Designing an antibody Fv against a YlmC/YmxH family sporulation protein

The target is a YlmC/YmxH family sporulation protein from Eubacteriales: MNISMEQLRYKEVVSLADGTRFGYVGDLEVDTDLGQVTALIIPGRPRLLGLLGREPDRTIPWSAVRRFGEDIVLADLPGQRGD

The starting Fv, with its heavy chain (HC) and light chain (LC) each numbered sequentially: VH: QVQLQESGPGLVKPSETLSLTCTVSGGSISGSYYDWGWIRQPPGKGLEWIGSISLPRNTNYNPSLKSRVTISVDTSKNQFSLKMNSMTAADTAVYYCAREDIEKRKGPESKILIYFAYWGQGTLVTVSS VL: QSALTQPPSVSGAPGQRVAISCTGSSANISPGFAVHWYQQLPRTAPKLLIYGTNNRQSGVPDRFSGSQSGTSASLVITGLQPEDEADYFCQSLDFSTGASVFGTGTKVTVL

This is the structural model for those sequences.
């Protein structure tokens, strides 16, 4: 299955460890030597409509991705407490 | 309408490996957002999830069975398979294959839905010397 | 492991209401994850009955309904019919282990 970036942006990442919702996929990391996706990127949210900058982006390693649905990514990640 | 059918031996000797295949018709394993799972039911008892596989390579196994279970897919035959090593009498059961659906419900209290939408008819596997 | 707890059996006369409880923990029944129900007629495979807490699968009569609150879920059959005599299983995701878990099963007997 090939998934476009447009399709990925529709998906919310959820932790399998505790059900934490990490947010929607916004970007990818790619290893250019291997030609492989290495991570999903969830953009940090704007603070005060951007007036105080943005929260840090969250990097979800590709190795942690367990299941894809049409509008969801289930990931094997530590939840809120460990992250 | 998607249909699933289990196939494989009905009798396995203790310590040997069970090998079952599920053939999917009326839909494709390749290019879908569905997971494909195996569930078993000892005679007169409840249901136990064995494991599921999604494409391309993600497998999830019941922790109590993980050390001896392998689930694989052959997309060219539209089939997925179960191998279970070191069979014992306790593994005697009806084995089902199923399509596992993953959905997110929108709304103020959104929920994650992970459920087995379509089941095969099941195949009895007896472990006997 | 963590099976969801159901009563072993419930019974009712035709036309009556029966309810089947499904009790779990915060790790496998929560507001974020839905509970599903399966009907297993004698000597047949289970089939999906209710998904997403309260949605009936195609072909399921409206006398079947589901609900979920706290760490519990319930399946209700109103207007009980002889053909409803079966085993019923709830199912959820145990997100402490990532495993799908089934309830212990309930035999419904129509008197």

All structures here are computed models, and all binding outcomes are predictions drawn from them rather than measurements.

At the start, HC Glu103 grazes target Asp71 and LC Phe33 rests against target Gly19. Do HC E103R and LC F33Y make the binder stickier? Yes, it is predicted to be stickier, and this becomes the incumbent, the design to beat. Arg103 forms a salt bridge with target Glu70, while Tyr33 brushes target Ser15, Leu16 and Gly19. A positive charge plausibly suits this acidic loop better than a negative one, though the two mutations share the credit.

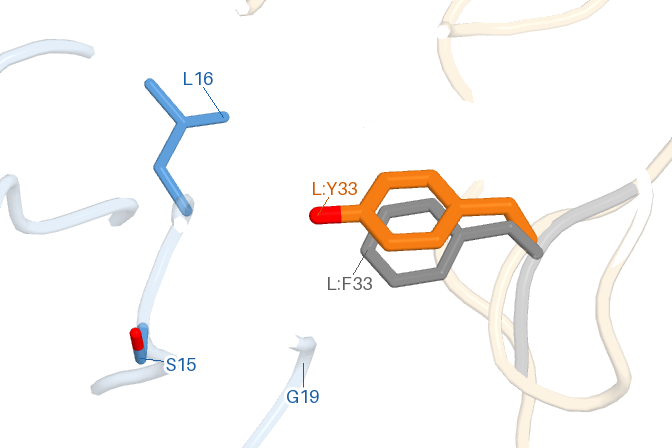
LC F33Y beside target Ser15, Leu16 and Gly19, with the old side chain gray, the new one orange and target residues blue. Each close-up shows one of several predicted models, with close polar atoms joined by dashes; the text follows the consensus of the predictions, so the two can differ.

HC Glu100 forms a salt bridge with target Arg67. What would you expect HC E100K to do to binding? The models say it probably weakens it, so the incumbent stays. Lys100 finds no lasting contact, the binder shifts, and HC Ile102 loses its backbone hydrogen bond to target Glu70. The likely cause is that an attraction to Arg67 has become a repulsion.

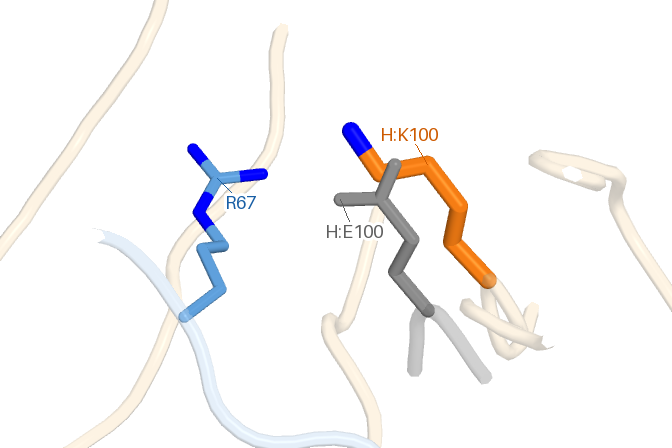
HC E100K and target Arg67.

HC Leu55 lies against target Met1, and HC Arg103 pairs with target Glu70. Do HC L55V and R103K leave the target bound more firmly? No, just as firmly by prediction, and neither is kept. Val55 touches Met1 and adds packing and a backbone hydrogen bond with target Phe68, while Lys103 only skims the acidic loop. Both mutations preserve the side chain's character, and small gains and losses may cancel.

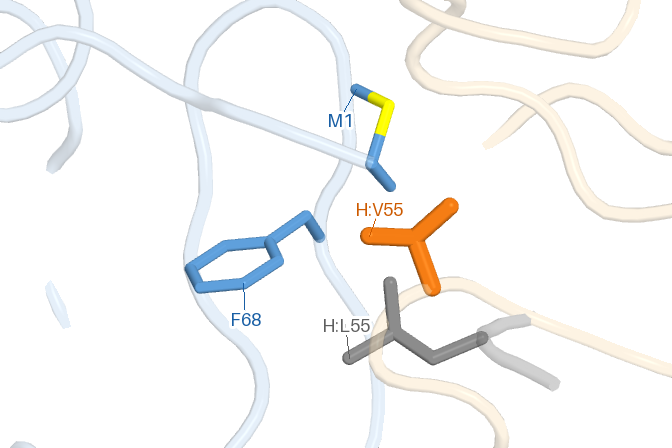
HC L55V with target Met1 and Phe68.

HC Tyr33 touches target Ile3, Gly69 and Glu70 and hydrogen-bonds to Gln7. HC Ser54 is just within reach of target Arg66 and Arg67, and LC Gly32 has no regular partner. If we swap in HC Y33N, HC S54D and LC G32Y, does the binder hold on differently? Yes, it is predicted to hold on better, and all three enter the incumbent. Asn33 hydrogen-bonds to target Lys11, Asp54 to the backbone of target Phe68, and Tyr32 settles against target Asp18. New polar bonds and added LC surface could each contribute.

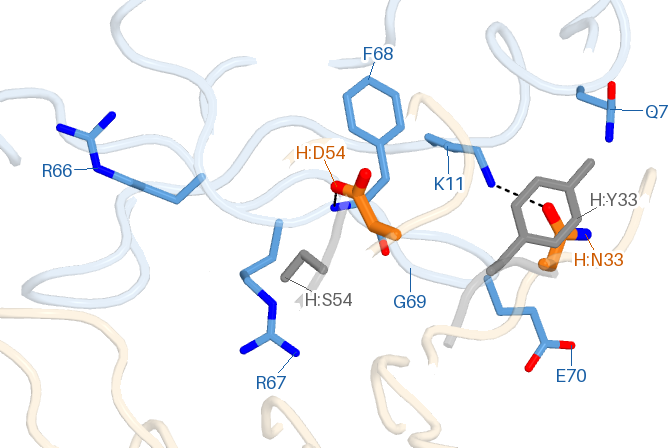
HC Y33N and S54D among target Gln7, Lys11 and the stretch from Arg66 to Glu70.

HC Ile102 sits against target Arg67 and Gly69, with a backbone hydrogen bond to Glu70. Is the HC I102V variant a stronger or weaker binder? Neither: it is modelled as on par, and the incumbent stands. Val102 keeps the Gly69 contact and the hydrogen bond, which needs no particular side chain. Target Arg67 loses this packing and its salt bridge with HC Asp35, but gains a bond to the LC Gly98 backbone, perhaps in compensation.

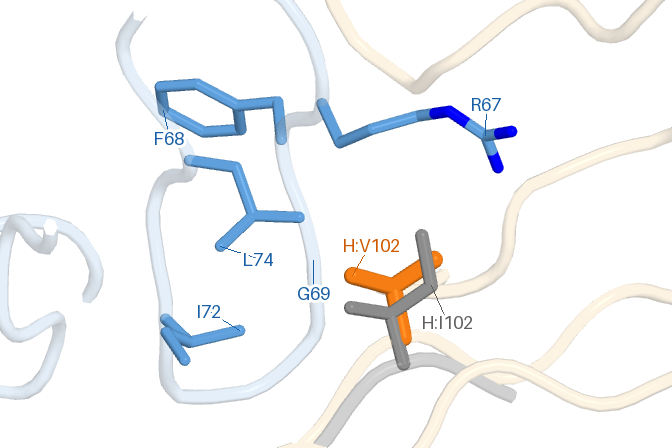
HC I102V near target Arg67, Phe68, Gly69, Ile72 and Leu74.

HC Leu55 contacts target Met1 and Ile3, and HC Ile112 contacts target Ile72 and Leu74. Are HC L55Y and I112W predicted to strengthen or weaken binding? They are predicted to weaken it greatly, and both are dropped. The variant cannot be placed reliably on the target, so its contacts are unknown. Large rings may crowd spots that fit aliphatic side chains, but either mutation could be responsible.

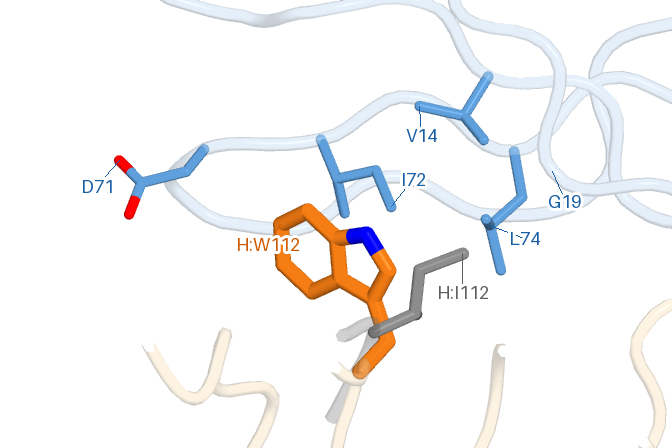
HC I112W with target Val14, Gly19, Asp71, Ile72 and Leu74.

HC Asp35 and Glu100 both form salt bridges with target Arg67, while HC Asn60 touches it and bonds to the target Arg66 backbone. Do HC D35N, N60H and E100D make the binder stickier? No, it is computed to be about equally sticky, so nothing is carried forward. Asn35 bonds to the target Phe68 backbone, His60 leans on Arg67, and Asp100 keeps its salt bridge. HC Asp54 now pairs with Arg67 too, suggesting that the acids around it can cover for one another.

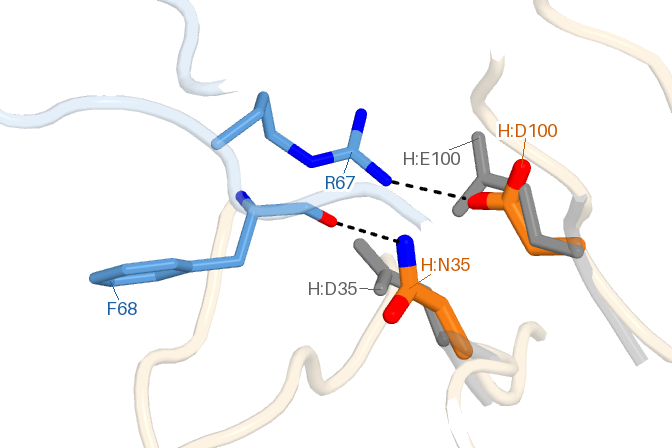
HC D35N and E100D with target Arg67 and Phe68.

HC Ser52, HC Gly107 and LC Thr97 lightly touch target Arg67, Arg21 and Leu16, respectively. What should HC S52A, HC G107I and LC T97Y do to binding, if anything? They are predicted to weaken it, and the incumbent remains. Ala52 and Tyr97 stay marginal, and Ile107 has no steady partner. The contacts explain little here, although replacing a glycine might restrict the shape of the long CDR-H3 loop.

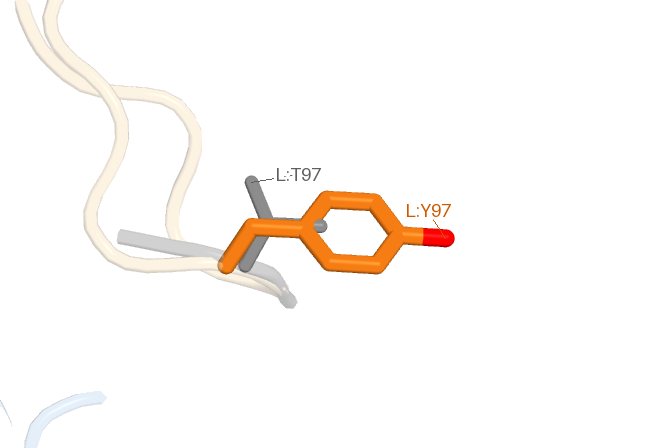
LC T97Y, with no target residue close enough to be drawn.

HC Ile114 makes only glancing contact with target Arg67 and Leu74. Does HC I114P leave the target bound more firmly? No, far less firmly by prediction, and it is set aside. No dependable bound arrangement emerges. Proline restricts the backbone and removes its amide hydrogen, so it may distort CDR-H3 even from a position that offers the target little.

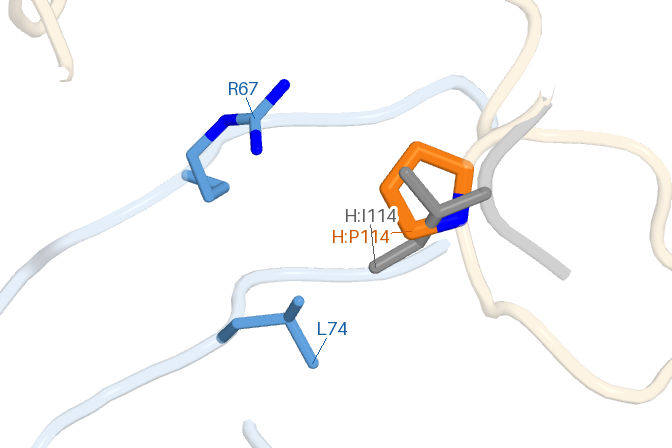
HC I114P laid onto the earlier design's pose, near target Arg67 and Leu74.

HC Lys104 forms a salt bridge with target Glu12, hydrogen-bonds to Tyr24, and meets Asp71 through packing and a backbone bond. With HC K104F swapped in, does the binder hold on differently? Yes, the models have it holding on better, and it becomes the incumbent. Phe104 keeps the backbone bond and nestles against target Val14, Arg21 and Ile72. Covering this largely nonpolar patch apparently outweighs the lost polar bonds, and HC Lys106 can pair with Glu12 instead.

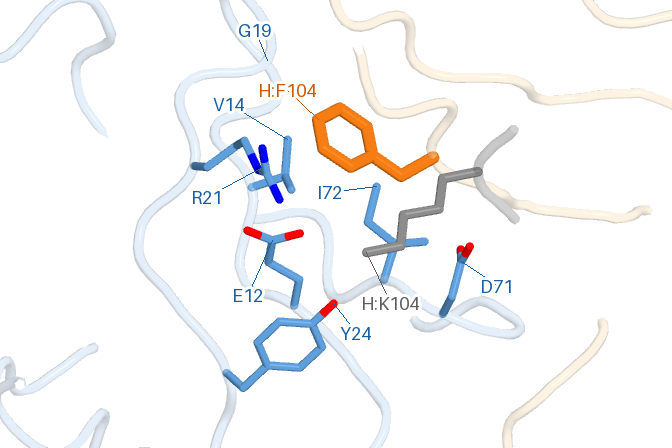
HC K104F among target Glu12, Val14, Gly19, Arg21, Tyr24, Asp71 and Ile72.

HC Ser52 skims target Arg67, HC Phe104 covers target Val14, Arg21 and Ile72, and HC Ile112 meets target Val14 and Leu74. Is the variant with HC S52L, F104W and I112D stronger or weaker? It is predicted to be much weaker and is discarded. Its position on the target is too uncertain to show contacts. Putting a charge against nonpolar residues at 112 is a plausible cause, as is extra bulk at 52 or 104.

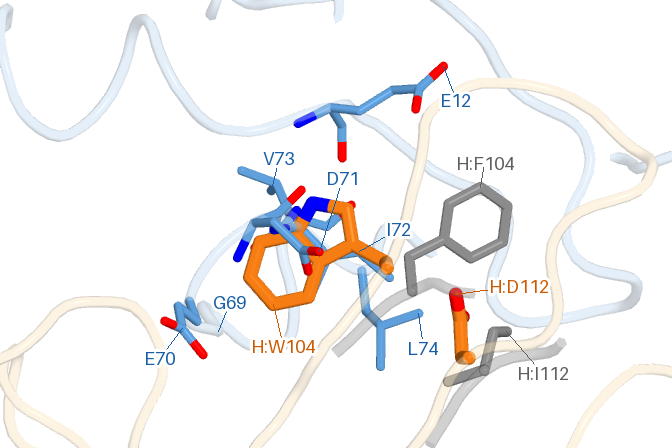
HC F104W and I112D laid onto the earlier design's pose, with target Glu12 and Gly69 through Leu74.

HC Asp54 touches target Arg67 and bonds to the Phe68 backbone. HC Ser110 grazes target Arg21, and HC Ile114 grazes target Arg67 and Leu74. Are HC D54L, S110T and I114L predicted to strengthen or weaken binding? They are predicted to weaken it sharply, leaving the incumbent in place. Both leucines lie against Arg67, Thr110 loses touch, and hydrogen bonds from HC Ser32 and Asn33 to the target disappear. Leucine cannot replace the side-chain hydrogen bond of Asp54, which may account for part of the loss.

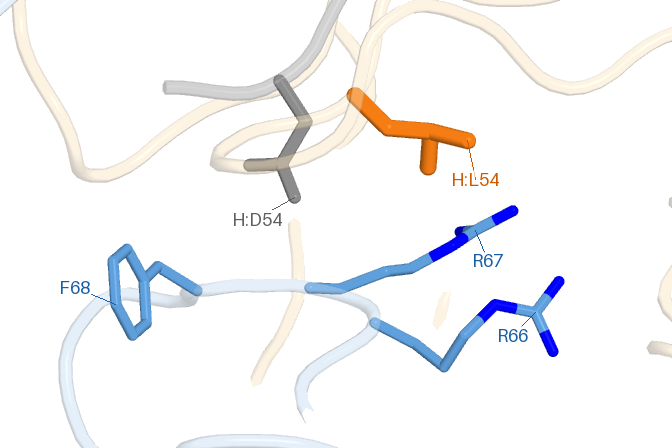
HC D54L with target Arg66, Arg67 and Phe68.

HC Ser52 brushes target Arg67, HC Leu55 contacts target Met1, and LC Tyr32 rests on target Asp18. Do HC S52F, HC L55F and LC Y32R make the binder stickier? No, it is expected to be less sticky, and none is retained. Phe52 presses against Arg67 and Phe55 reaches target Met1, Ile3 and Phe68, but Arg32 hardly meets Asp18 despite their opposite charges. Losing the tyrosine's packing may matter, or the new rings may fit awkwardly despite touching more.

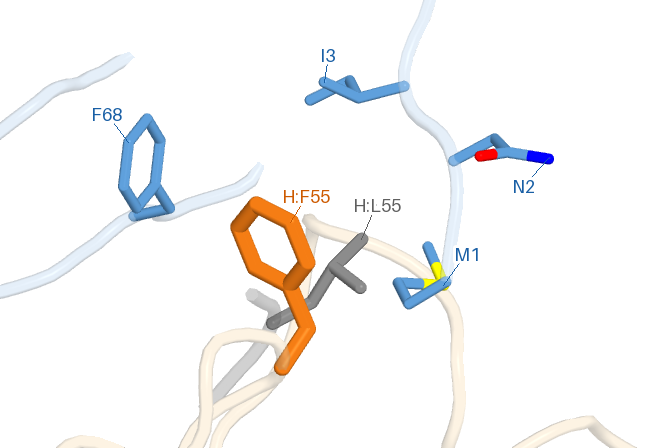
HC L55F with target Met1, Asn2, Ile3 and Phe68.

HC Pro56 touches target Phe68, HC Asn60 skims target Arg67, and HC Lys106 pairs with target Glu12 while lying against Arg21. What would you expect from HC P56V, N60T and K106R? They probably strengthen binding, the models say, and the incumbent takes all three. Val56 contacts target Trp62 as well as Phe68, while Thr60 stays peripheral. Arg106 forms salt bridges with target Glu12 and Asp71 and hydrogen-bonds to Tyr24 and the Asp71 backbone. Its broad charged tip seems to suit this site despite nearby Arg21, though the step does not isolate it.

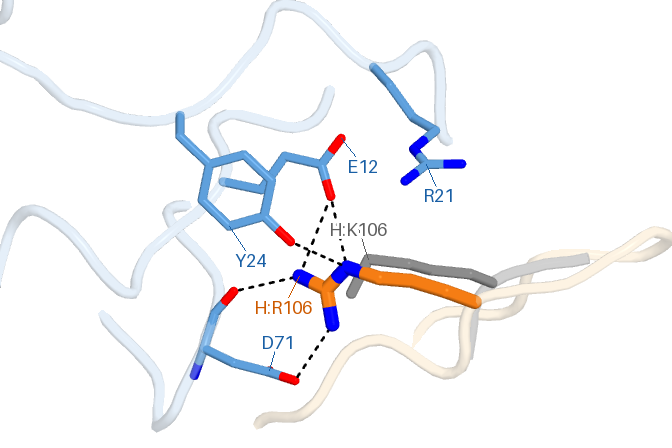
HC K106R with target Glu12, Arg21, Tyr24 and Asp71.

HC Asn33 bonds to target Lys11 and touches Glu70, HC Val56 meets target Trp62 and Phe68, and HC Arg106 links target Glu12, Tyr24 and Asp71. Do HC N33Q, V56Y and R106L leave the target bound more firmly? No, the prediction is far less firmly, so the incumbent holds. Gln33 adds a bond to target Gln7, Tyr56 trades Trp62 for target Ile3, and Leu106 merely lies against target Arg21. The vanished polar network at 106 is a likely contributor.

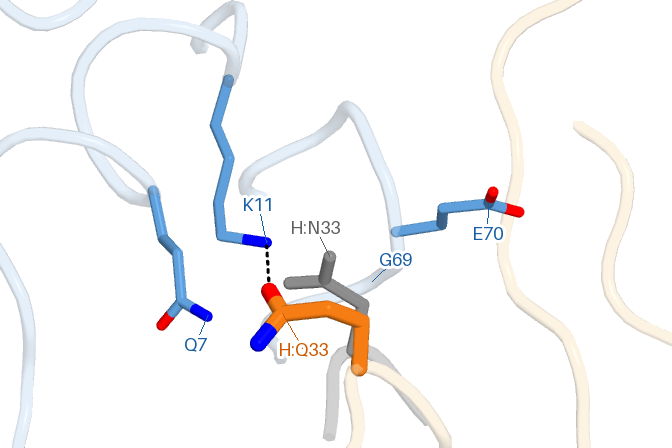
HC N33Q with target Gln7, Lys11, Gly69 and Glu70.

HC Leu55 contacts target Ile3 and Phe68, HC Glu100 pairs with target Arg67, and HC Arg106 with target Glu12 and Asp71. If we swap in HC L55G, E100K and R106Q, does the hold change? Yes, the binder is predicted to lose much of its hold, and these are rejected. Gly55 scarcely reaches target Met1, and Lys100 again lacks a partner. Gln106 hydrogen-bonds to target Glu12, Arg21 and Tyr24 but cannot form salt bridges. E100K was unfavorable alone, and the other losses probably add to it.

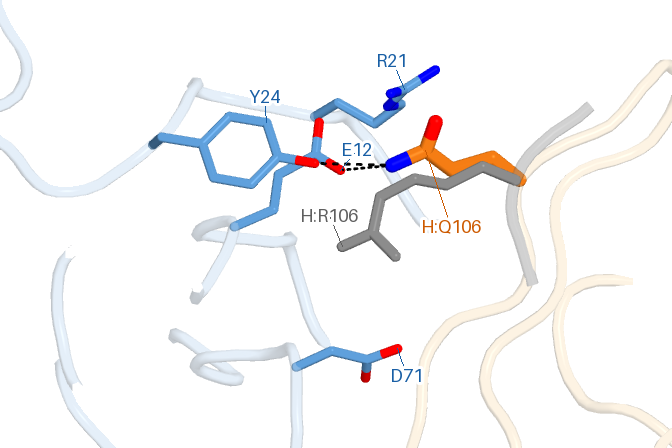
HC R106Q with target Glu12, Arg21, Tyr24 and Asp71.

LC Gly98 has no consistent contact with the target in the incumbent. Is the LC G98K variant stronger or weaker? Neither: predicted binding is about on par, and the glycine stays. Lys98 lies against target Leu16 but forms no salt bridge. A flexible side chain at the edge of the interface probably gains little from such a touch.

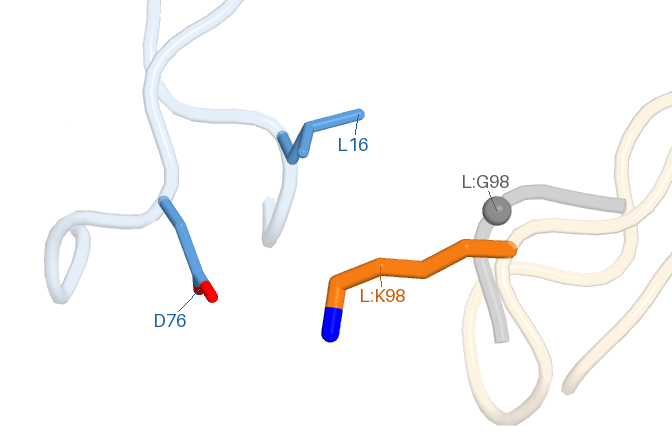
LC G98K with target Leu16 and Asp76.

HC Arg106 ties together target Glu12, Tyr24 and Asp71. Is HC R106G predicted to strengthen or weaken binding? It is predicted to weaken it, and the arginine is kept. Gly106 only grazes target Arg21, and HC Phe104 loses its contact with Glu12. This lone mutation supports the inference that the arginine's bonds matter, although added loop flexibility could also play a part.

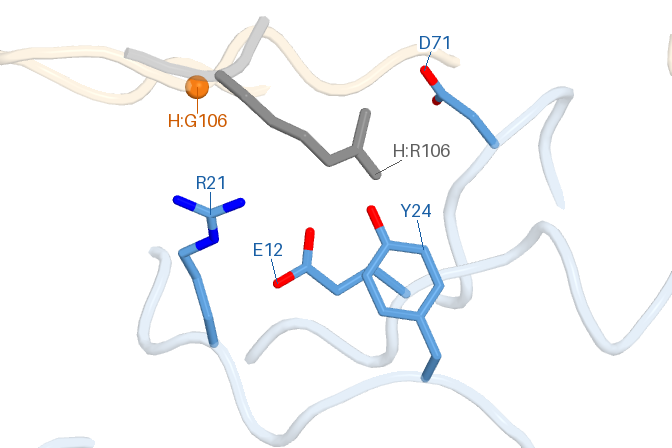
HC R106G with target Glu12, Arg21, Tyr24 and Asp71.

The best design overall carries HC Y33N, S54D, P56V, N60T, E103R, K104F and K106R, with LC G32Y and F33Y. It has a confidently modelled interface and is predicted to bind far better than the start.

Its sequence is: VH: QVQLQESGPGLVKPSETLSLTCTVSGGSISGSNYDWGWIRQPPGKGLEWIGSIDLVRNTTYNPSLKSRVTISVDTSKNQFSLKMNSMTAADTAVYYCAREDIRFRRGPESKILIYFAYWGQGTLVTVSS VL: QSALTQPPSVSGAPGQRVAISCTGSSANISPYYAVHWYQQLPRTAPKLLIYGTNNRQSGVPDRFSGSQSGTSASLVITGLQPEDEADYFCQSLDFSTGASVFGTGTKVTVL

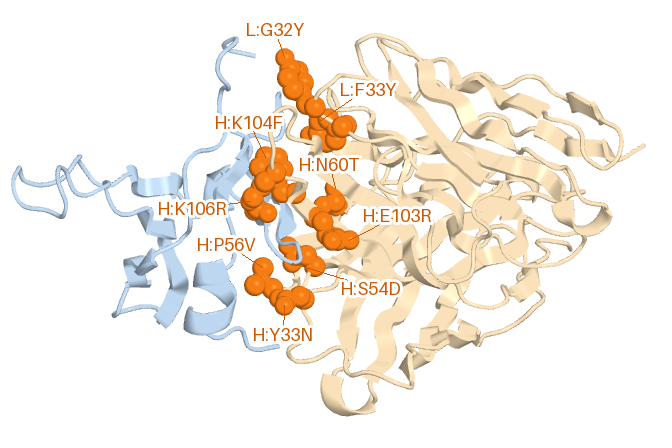
The whole final complex, with the target pale blue, the binder pale orange and side chains that differ from the start as orange spheres.

The predictions favor a binder whose CDR-H3 matches both charge and nonpolar surface. Single mutations give the clearest support: an acid at HC 100 facing target Arg67, phenylalanine at HC 104 over target Val14 and Ile72, and arginine at HC 106 between target Glu12 and Asp71. HC 102 can be isoleucine or valine, with its backbone bonded to target Glu70.

Combined mutations suggest, less certainly, a positive residue at HC 103 near target Glu70, polar Asn33 and Asp54 on the HC, and aliphatic side chains at HC 55, 56 and 112 against the target's nonpolar patches. LC tyrosines at 32 and 33 cover target Asp18 and Leu16. The models argue against lysine at HC 100, proline at HC 114 and stripping the charge from HC 106. Large rings at HC 55, and tryptophan or aspartate at HC 112, also deserve caution, though they were tried only alongside other mutations.